Substitutions in a nanobody directed at a helix-turn-helix transcriptional regulator

A glutamate at the end of a helix marks the binding site on the target, a helix-turn-helix transcriptional regulator: three consecutive residues of the starting binder, a 121-residue nanobody (VHH), form hydrogen bonds with it. All structures and binding effects described here are computed, and none is measured.

Target sequence: MQHRNLRAEMAREGITMVDLANFLNVRYATVNEKVNGKYRFYYDEALKIKNRFFPNQSLEYLFANDDSQSNTKESESHDYSAVR

Starting binder: EVQLVESGGGVVQPGGSLRLSCAASGFTISSFRMSWVRQAPGKGPEWVSSIAKTSGIGLYADSVKGRFTISRDNSKNTLYLQMNSLRPEDTALYYCARDLVENLEVSYDYSSQGTLVTVSS

In silico complex, binder last:
């Protein structure tokens, strides 16, 4: 599952995958896989992204998967699970 | 009609500074991500810096971080690049571009013609 909120905020500001790759000093492919939910962001990576690009948005909002968003948690699923 | 007109290029010694300007017409500069791109003689285009739409957060290539600062003045509809601690390898044609961002990828839909920056002793 991709991080829809992160992608939406990136699109709103015009922040790209390459921008994140350069900022985090990682390969583009790695960022693409993490943004699309194939691999997890490390906590320090997520915090860096929030603090640099989206300081007015919470980590929980930005890095929620589609299944873990607050508007979809009626099923008692644990929102901190980053599994697809 | 969209137009981008840059200025501020010139010859400067290593360690010197220059400020490039890019005046936009036909659109509101703060509604778009904007970029500075440079092309050294005999080389392909190299991205230098971009500014985010609303927040105005600056983004920089590793080769210019800490030395260059992108900014804009929305009242003048103008993009700027402050270039400090210039090096001979910064010698290039510098142009500004309006970014088109789709699917979190950037391309340029309009660009200026460029202003030459020469850094030599």
């Amino acid at each position: 599952m991709q991080h829809r909120n992160l992608r939406a905020e990136m699109a709103r500001e015009g922040i790209t995958m390459v921008d994140l790759a350069n900022f985090l000093n990682v390969r583009y492919a790695t960022v693409n896989e993490k943004v699309n939910g194939k691999y997890r962001f490390y906590y320090d990576e997520a915090l860096k992204i929030k603090n640099r690009f989206f300081p007015n948005q919470s980590l929980e909002y930005l890095f929620a998967n589609d299944d873990s968003q607050s508007n979809t948690k009626e099923s008692e699923s644990h929102d901190y699970s980053a599994v697809r | 009609e969209v137009q981008l007109v840059e200025s501020g290029g010139g010859v400067v010694q290593p360690g010197g500074s220059l400020r490039l300007s890019c005046a936009a017409s036909g659109f509101t500069i703060s509604s778009f991500r904007m970029s500075w791109v440079r092309q050294a003689p005999g080389k392909g285009p190299e991205w230098v810096s971009s500014i985010a739409k609303t927040s105005g957060i600056g983004l920089y290539a590793d080769s210019v971080k800490g030395r260059f600062t992108i900014s804009r003045d929305n009242s003048k509809n103008t993009l700027y690049l402050q270039m400090n601690s210039l090096r001979p390898e910064d010698t290039a044609l510098y142009y500004c571009a309006r970014d088109l961002v789709e699917n979190l990828e950037v391309s340029y839909d309009y660009s200026s013609q460029g202003t030459l920056v020469t850094v030599s002793s």

Residues are numbered sequentially along each chain, not by an antibody scheme. The glutamate is target E13, and its partners are binder K53, T54 and S55. Binder R33 bonds to the backbone of target G14 and forms a salt bridge with target D19, while binder I57 and L59 rest against target F53. Binder V101 covers the target loop at G14 and T16, and binder L104 lies among target R7, M10, A11 and M17. A script chooses the substitutions, and each mutant is built from and compared with the best design so far.

(1) With T54→N/I57→Y in place, the binder is predicted to bind the target worse. In the starting design, the backbone of binder T54 bonds to target E13, and binder I57 lies against target R52 and F53. The mutant cannot be placed reliably on the target, so its contacts are unknown. A tyrosine may be too bulky for the space that isoleucine fills, but its effect cannot be separated from that of the asparagine. Neither is kept.

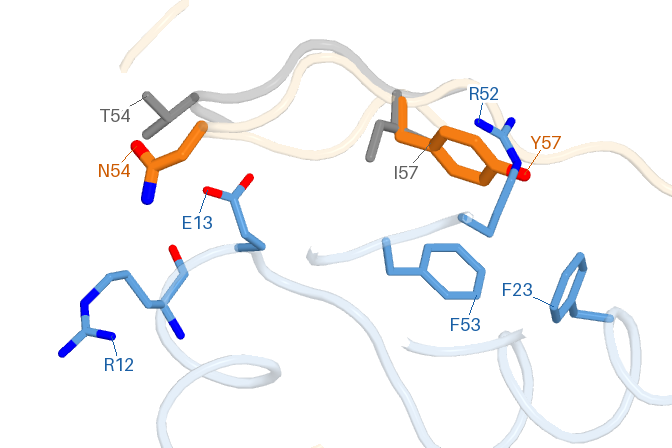
T54→N/I57→Y laid onto the earlier design's pose, with old side chains in gray, new ones in orange and target R12, E13, F23, R52 and F53 in blue. Each close-up shows one of several predicted models, with close polar atoms joined by dashes; the text counts only contacts that most of the models share.

(2) A52→R/L104→V in the binder is expected to lower affinity sharply. Binder A52 only grazes target E13 and I15, whereas binder L104 contacts target R7, M10, A11 and M17 and shares a backbone hydrogen bond with M17. No dependable complex emerges for the mutant. The shorter valine may fail to span that patch, and arginine may crowd the space around the former alanine. Either could account for the loss, and both are dropped.

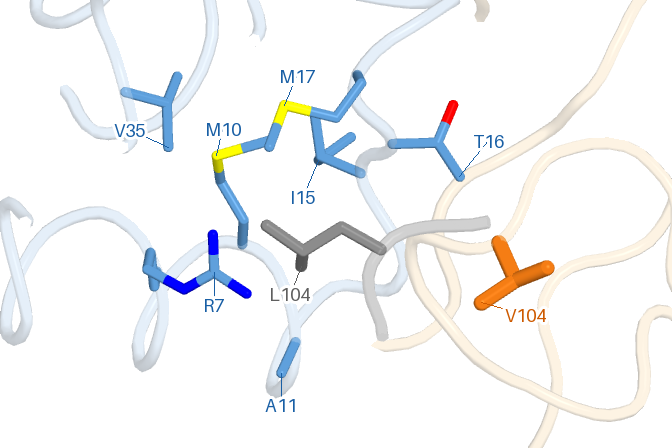
L104→V laid onto the earlier design's pose, near target R7, M10, A11 and M17.

(3) The F32→Y mutant should, by prediction, bind about as well as the best design so far. Neither ring makes a lasting contact with the target, so the added hydroxyl presumably finds no partner there. Binder F32 stays.

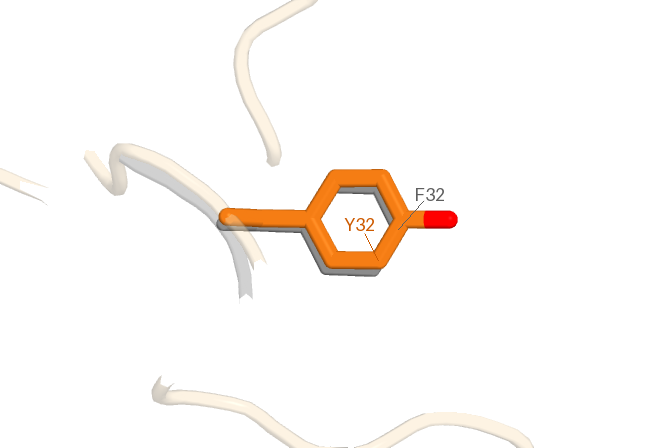
F32→Y, with no target residue close enough to be drawn.

(4) With K53→G in place, predicted binding is about the same. Glycine preserves the main-chain hydrogen bond with target E13 but gives up the lysine's packing against it, and binder S55 also loses its bonds to E13. These contacts appear dispensable in this setting, or else their loss is offset in a way the contacts do not reveal. Binder K53 is retained.

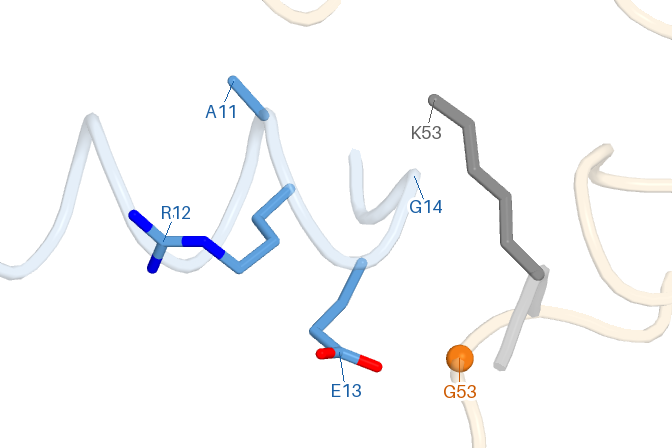
K53→G beside target A11, R12, E13 and G14.

(5) I57→A is expected to lower affinity for the target. Alanine removes most of the side chain that lies against target R52 and F53, and the mutant's position on the target becomes uncertain. As the only substitution, it suggests that nonpolar bulk at binder position 57 helps to seat the nanobody. The starting design remains the best so far.

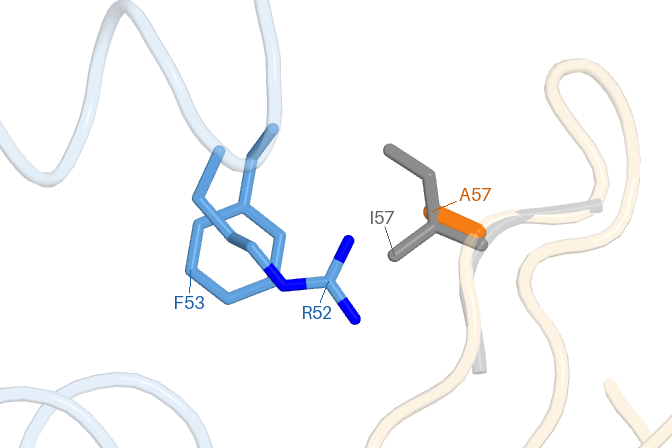
I57→A beside target R52 and F53.

(6) The A52→L/T54→S mutant is predicted to bind more avidly than the best design so far. Where alanine scarcely reaches the target, binder L52 packs against target I15 and F53. Binder S54 only brushes target E13, without the backbone bond that T54 makes, and binder K53 trades its main-chain bond with E13 for a bond to the backbone of target R12. Burying leucine against two hydrophobic side chains is a plausible source of the gain, although this mutant alone cannot apportion it. Both substitutions are carried forward.

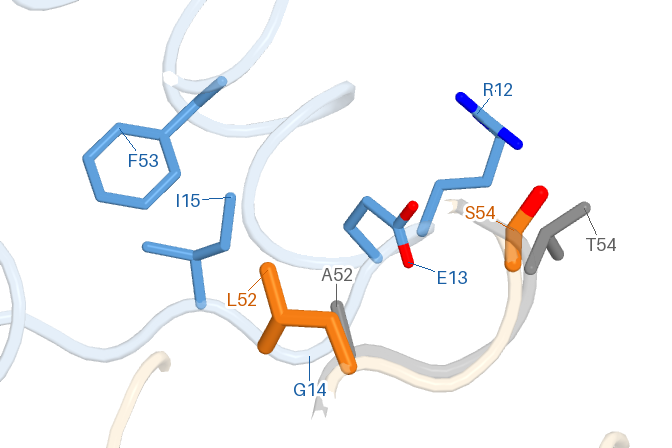
A52→L/T54→S with target R12, E13, G14, I15 and F53.

(7) With L52→M in place, the binder is modelled to bind worse. Methionine makes only glancing contact with target E13, G14 and I15, and the leucine's packing against target I15 and F53 is lost. Both side chains are hydrophobic, so shape probably matters: the flexible, unbranched chain seems to settle less well here. Leucine stays.

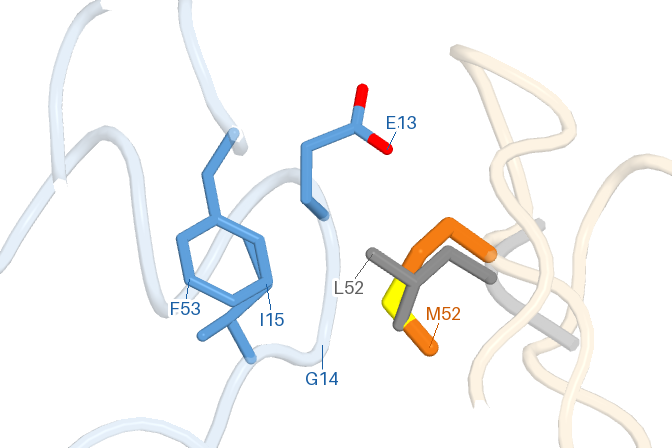
L52→M with target E13, G14, I15 and F53.

(8) L52→F/S55→G is expected to lower affinity greatly. Binder F52 still reaches target I15 and F53 and adds G14, but binder G55 has none of the serine's hydrogen bonds to target E13. Nearby, binder K53 loses its hold on target R12 and E13, and binder I57 comes away from target F53. The larger ring may displace its neighbours, or glycine may loosen the loop. The two effects are not separable, and the pair is discarded.

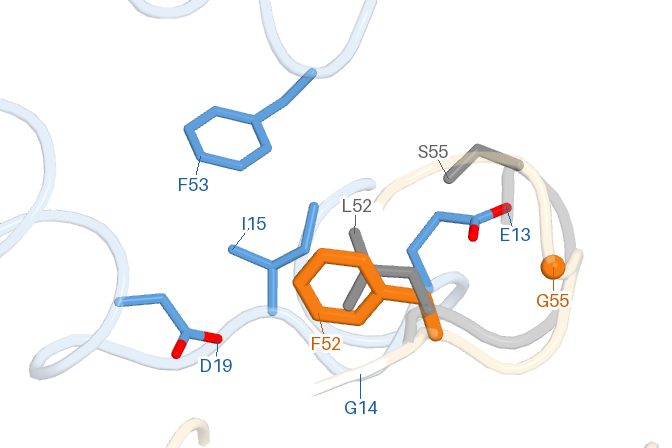
L52→F/S55→G with target E13, G14, I15, D19 and F53.

(9) The K53→Y/L59→K mutant should, as computed, bind far less avidly than the best design so far. Beforehand, binder K53 bonds to the backbone of target R12 and leans on E13, while binder L59 lies against target D19 and F53. The mutant yields no trustworthy arrangement of the two proteins. It removes a positive charge beside a glutamate and introduces one beside an aromatic ring, and either change could be costly. Neither is adopted.

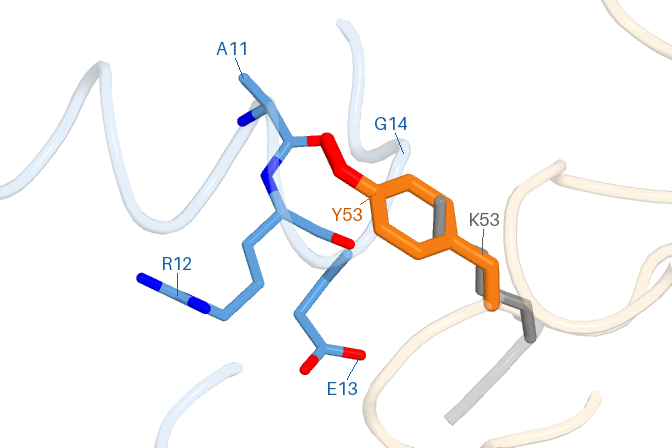
K53→Y beside target A11, R12, E13 and G14.

(10) With R33→N/I57→D in place, predicted binding is far worse. The new contacts cannot be assigned with confidence. Asparagine is short and neutral, so it cannot reproduce the salt bridge from binder R33 to target D19 and may not reach the backbone of G14. Aspartate might in principle pair with target R52, but it also puts a charge where isoleucine covers target F53. The share of each in the loss is unknown, and both are rejected.

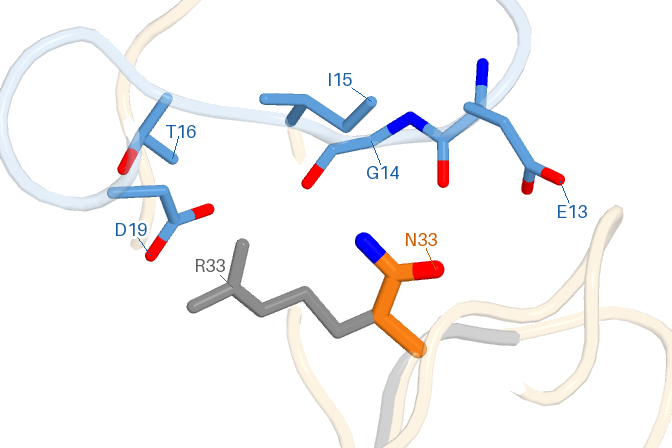
R33→N laid onto the earlier design's pose, near target E13, G14, I15, T16 and D19.

(11) V101→Y is expected to lower affinity by a wide margin. Valine sits on target G14 and T16; tyrosine keeps these contacts, extends to A11 and I15, and bonds to the backbones of M10 and I15. Meanwhile, binder L104 loses contact with target A11, and binder K53 shifts its bonding from target R12 to A11 and E13. The added contacts do not explain the result. One possibility is that the large ring fits only by disturbing the surrounding interface. Valine stays.

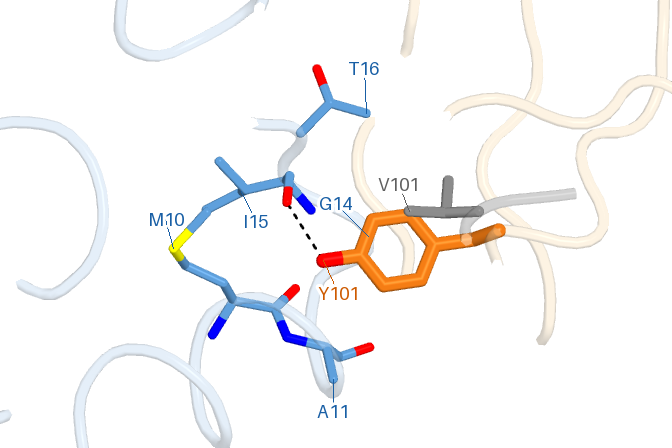
V101→Y with the old binder laid onto the new pose, near target M10, A11, G14, I15 and T16.

(12) The L52→I/L104→S mutant is predicted to bind much less avidly than the best design so far. It alters two hydrophobic contacts at once, that of binder L52 with target I15 and F53 and that of binder L104 around target M10 and M17, and it has no well-defined binding mode. A small polar serine seems ill suited to the latter patch, though isoleucine may also contribute. Both leucines are retained.

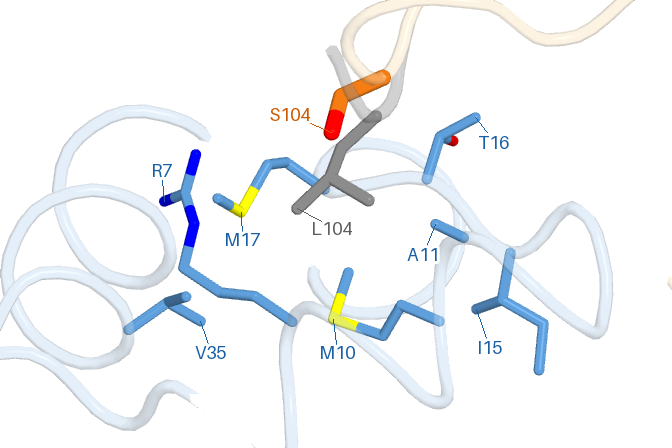
L104→S among target R7, M10, A11, M17 and V35.

(13) With L59→K in place, the binder is computed to bind far worse. The leucine contacts target D19 and F53, whereas the lysine mutant cannot be positioned with confidence. Any attraction to D19 apparently fails to repay the loss of nonpolar cover on F53. This substitution would be enough to explain the result for mutant 9, which leaves the effect of K53→Y unresolved. Binder L59 stays.

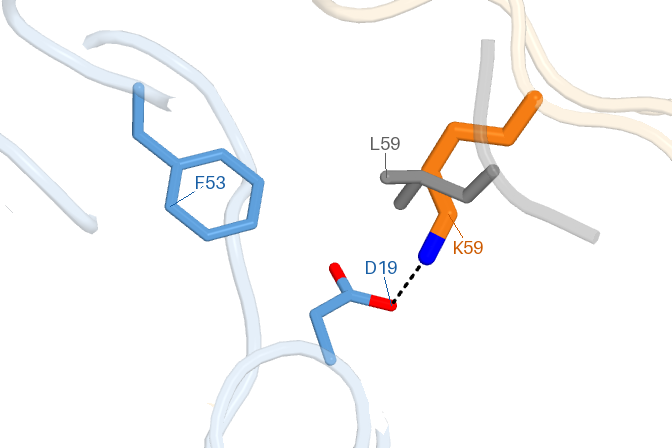
L59→K beside target D19 and F53.

(14) S107→D is expected to raise affinity for the target. Neither serine nor aspartate touches the target consistently. The visible change lies elsewhere: binder K53 releases the backbone of target R12, bonds to that of A11 and regains its main-chain bond with E13. The aspartate may influence the conformation of its own loop or act through longer-range electrostatics, but the contacts establish no mechanism. It is carried forward with A52→L/T54→S.

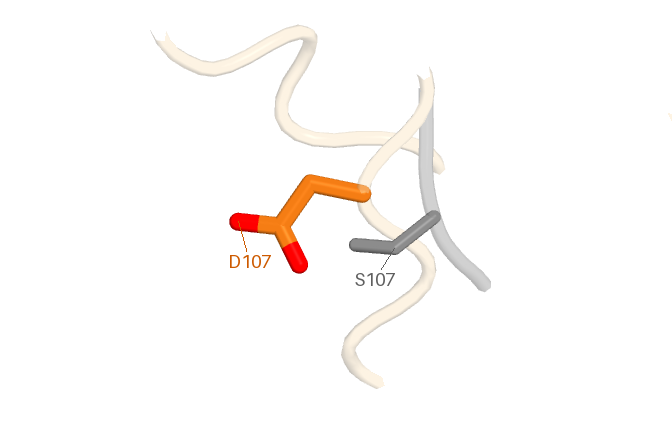
S107→D, with no target residue near enough to be shown.

(15) The L104→G mutant should, according to the model, bind far less avidly than the best design so far. Glycine retains the backbone hydrogen bond with target M17 but loses all packing against target R7, M10, A11 and M17. This separates the two roles of binder L104 and implies that the backbone bond cannot compensate for the missing hydrophobic side chain. Leucine is kept.

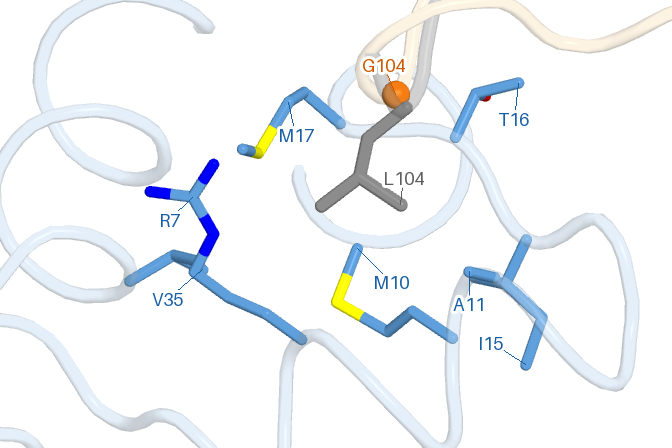
L104→G among target R7, M10, A11, M17 and V35.

(16) With L52→A in place, the binder is predicted to bind worse. Restoring the original alanine replaces packing against target I15 and F53 with marginal contact at E13 and I15, and a new contact between binder K53 and target G14 does not make up the difference. Because binder S54 is unchanged, this reversal supports a contribution from leucine to the gain in mutant 6. It is not adopted.

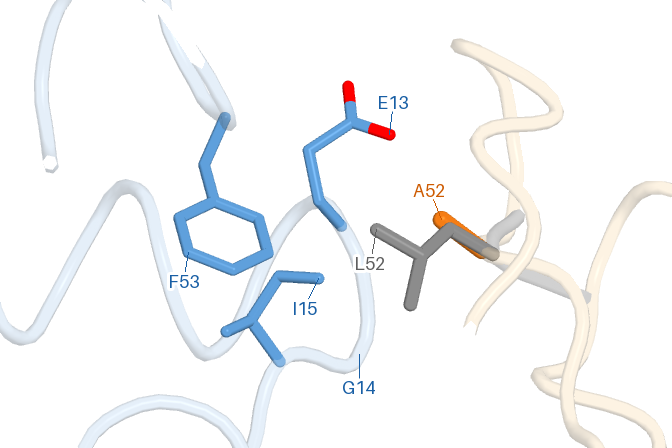
L52→A with target E13, G14, I15 and F53.

(17) L52→I is expected to lower affinity. Isoleucine rests against target E13 and I15 but misses F53, and a hydrogen bond to target E13 passes from binder S55 to S54. The two isomers differ in where they branch, and branching farther from the backbone seems to let leucine bridge target I15 and F53. Leucine again stays.

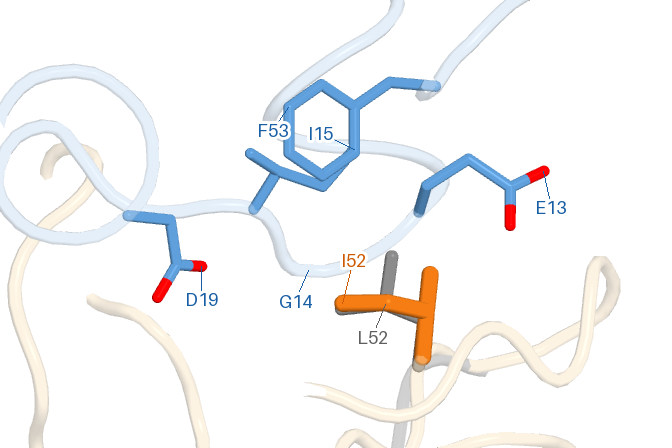
L52→I with target E13, G14, I15, D19 and F53.

(18) The I57→W/L59→F mutant is modelled to bind far less avidly than the best design so far. Binder F59 keeps the contacts with target D19 and F53, but binder W57 holds only target R52 and loses F53. The backbone of binder Y60 gains a bond to target N22, and the bonds from binder K53, S54 and S55 around target E13 rearrange. Two larger rings may overfill this area and shift the binder, though neither can be blamed individually. Both are dropped.

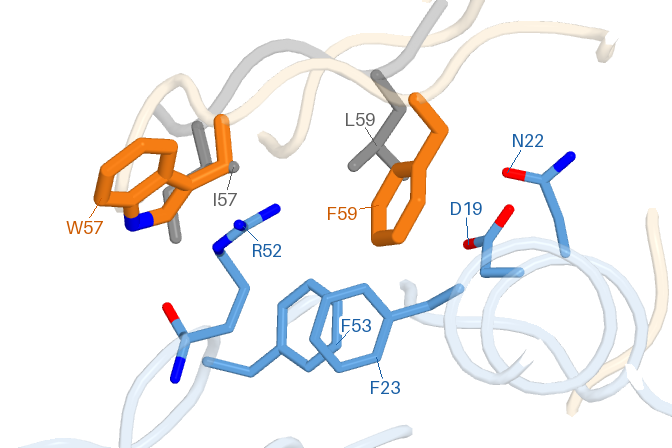
I57→W/L59→F with target D19, N22, F23, R52 and F53.

(19) With V101→H in place, predicted binding is worse. Histidine contacts target A11 and G14, giving up the valine's contact with T16. Together with the tyrosine result, this suggests that a compact side chain suits the target loop better than a ring does. Valine is retained.

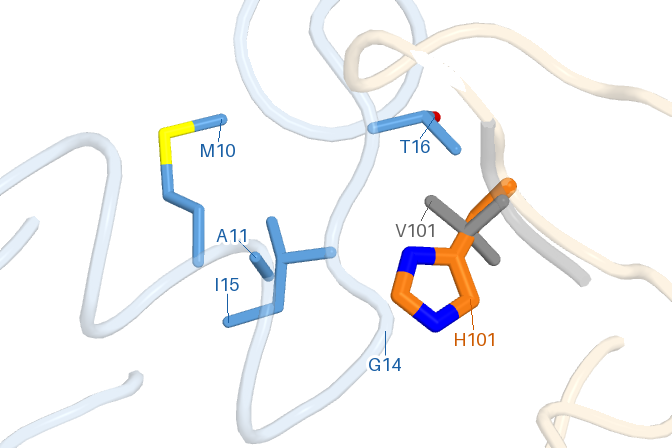
V101→H with target M10, A11, G14, I15 and T16.

The best design overall is mutant 14, which carries A52→L/T54→S/S107→D. It is predicted to bind far better than the starting design, and its interface is modelled with moderate confidence.

Final binder: EVQLVESGGGVVQPGGSLRLSCAASGFTISSFRMSWVRQAPGKGPEWVSSILKSSGIGLYADSVKGRFTISRDNSKNTLYLQMNSLRPEDTALYYCARDLVENLEVDYDYSSQGTLVTVSS

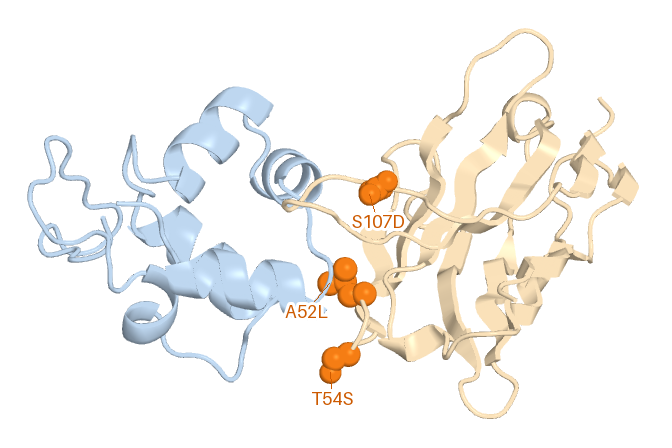
The whole final complex, with the target in pale blue, the binder in pale orange and the side chains from A52→L/T54→S/S107→D as orange spheres.

For this target, the predictions favor well-fitted aliphatic side chains on two patches. Around target I15 and F53, they favor binder L52, I57 and L59, with leucine at position 52 outperforming alanine, methionine and isoleucine. Against target R7, M10, A11 and M17, they favor the full side chain of binder L104. A compact V101 suits the target loop between the patches.

Polar contacts complete the modelled interface. Binder residues 53 to 55 bond to target E13, binder R33 pairs with target D19, and binder E105 bonds to target Y28. Their individual weight is less certain, since K53 tolerates glycine, R33 is changed only in a double mutant and E105 is never varied. Aspartate is favored over serine at binder position 107 despite making no steady contact.

The predictions disfavor trimming binder positions 52, 57 or 104, placing lysine at 59, and putting a ring at 101. Aromatic residues at 52, 57 and 59 also fare poorly, although only double mutants test them. Additional contacts do not by themselves improve predicted binding, and the favored side chains appear to be those that fill the available space while leaving neighbouring hydrophobic contacts intact.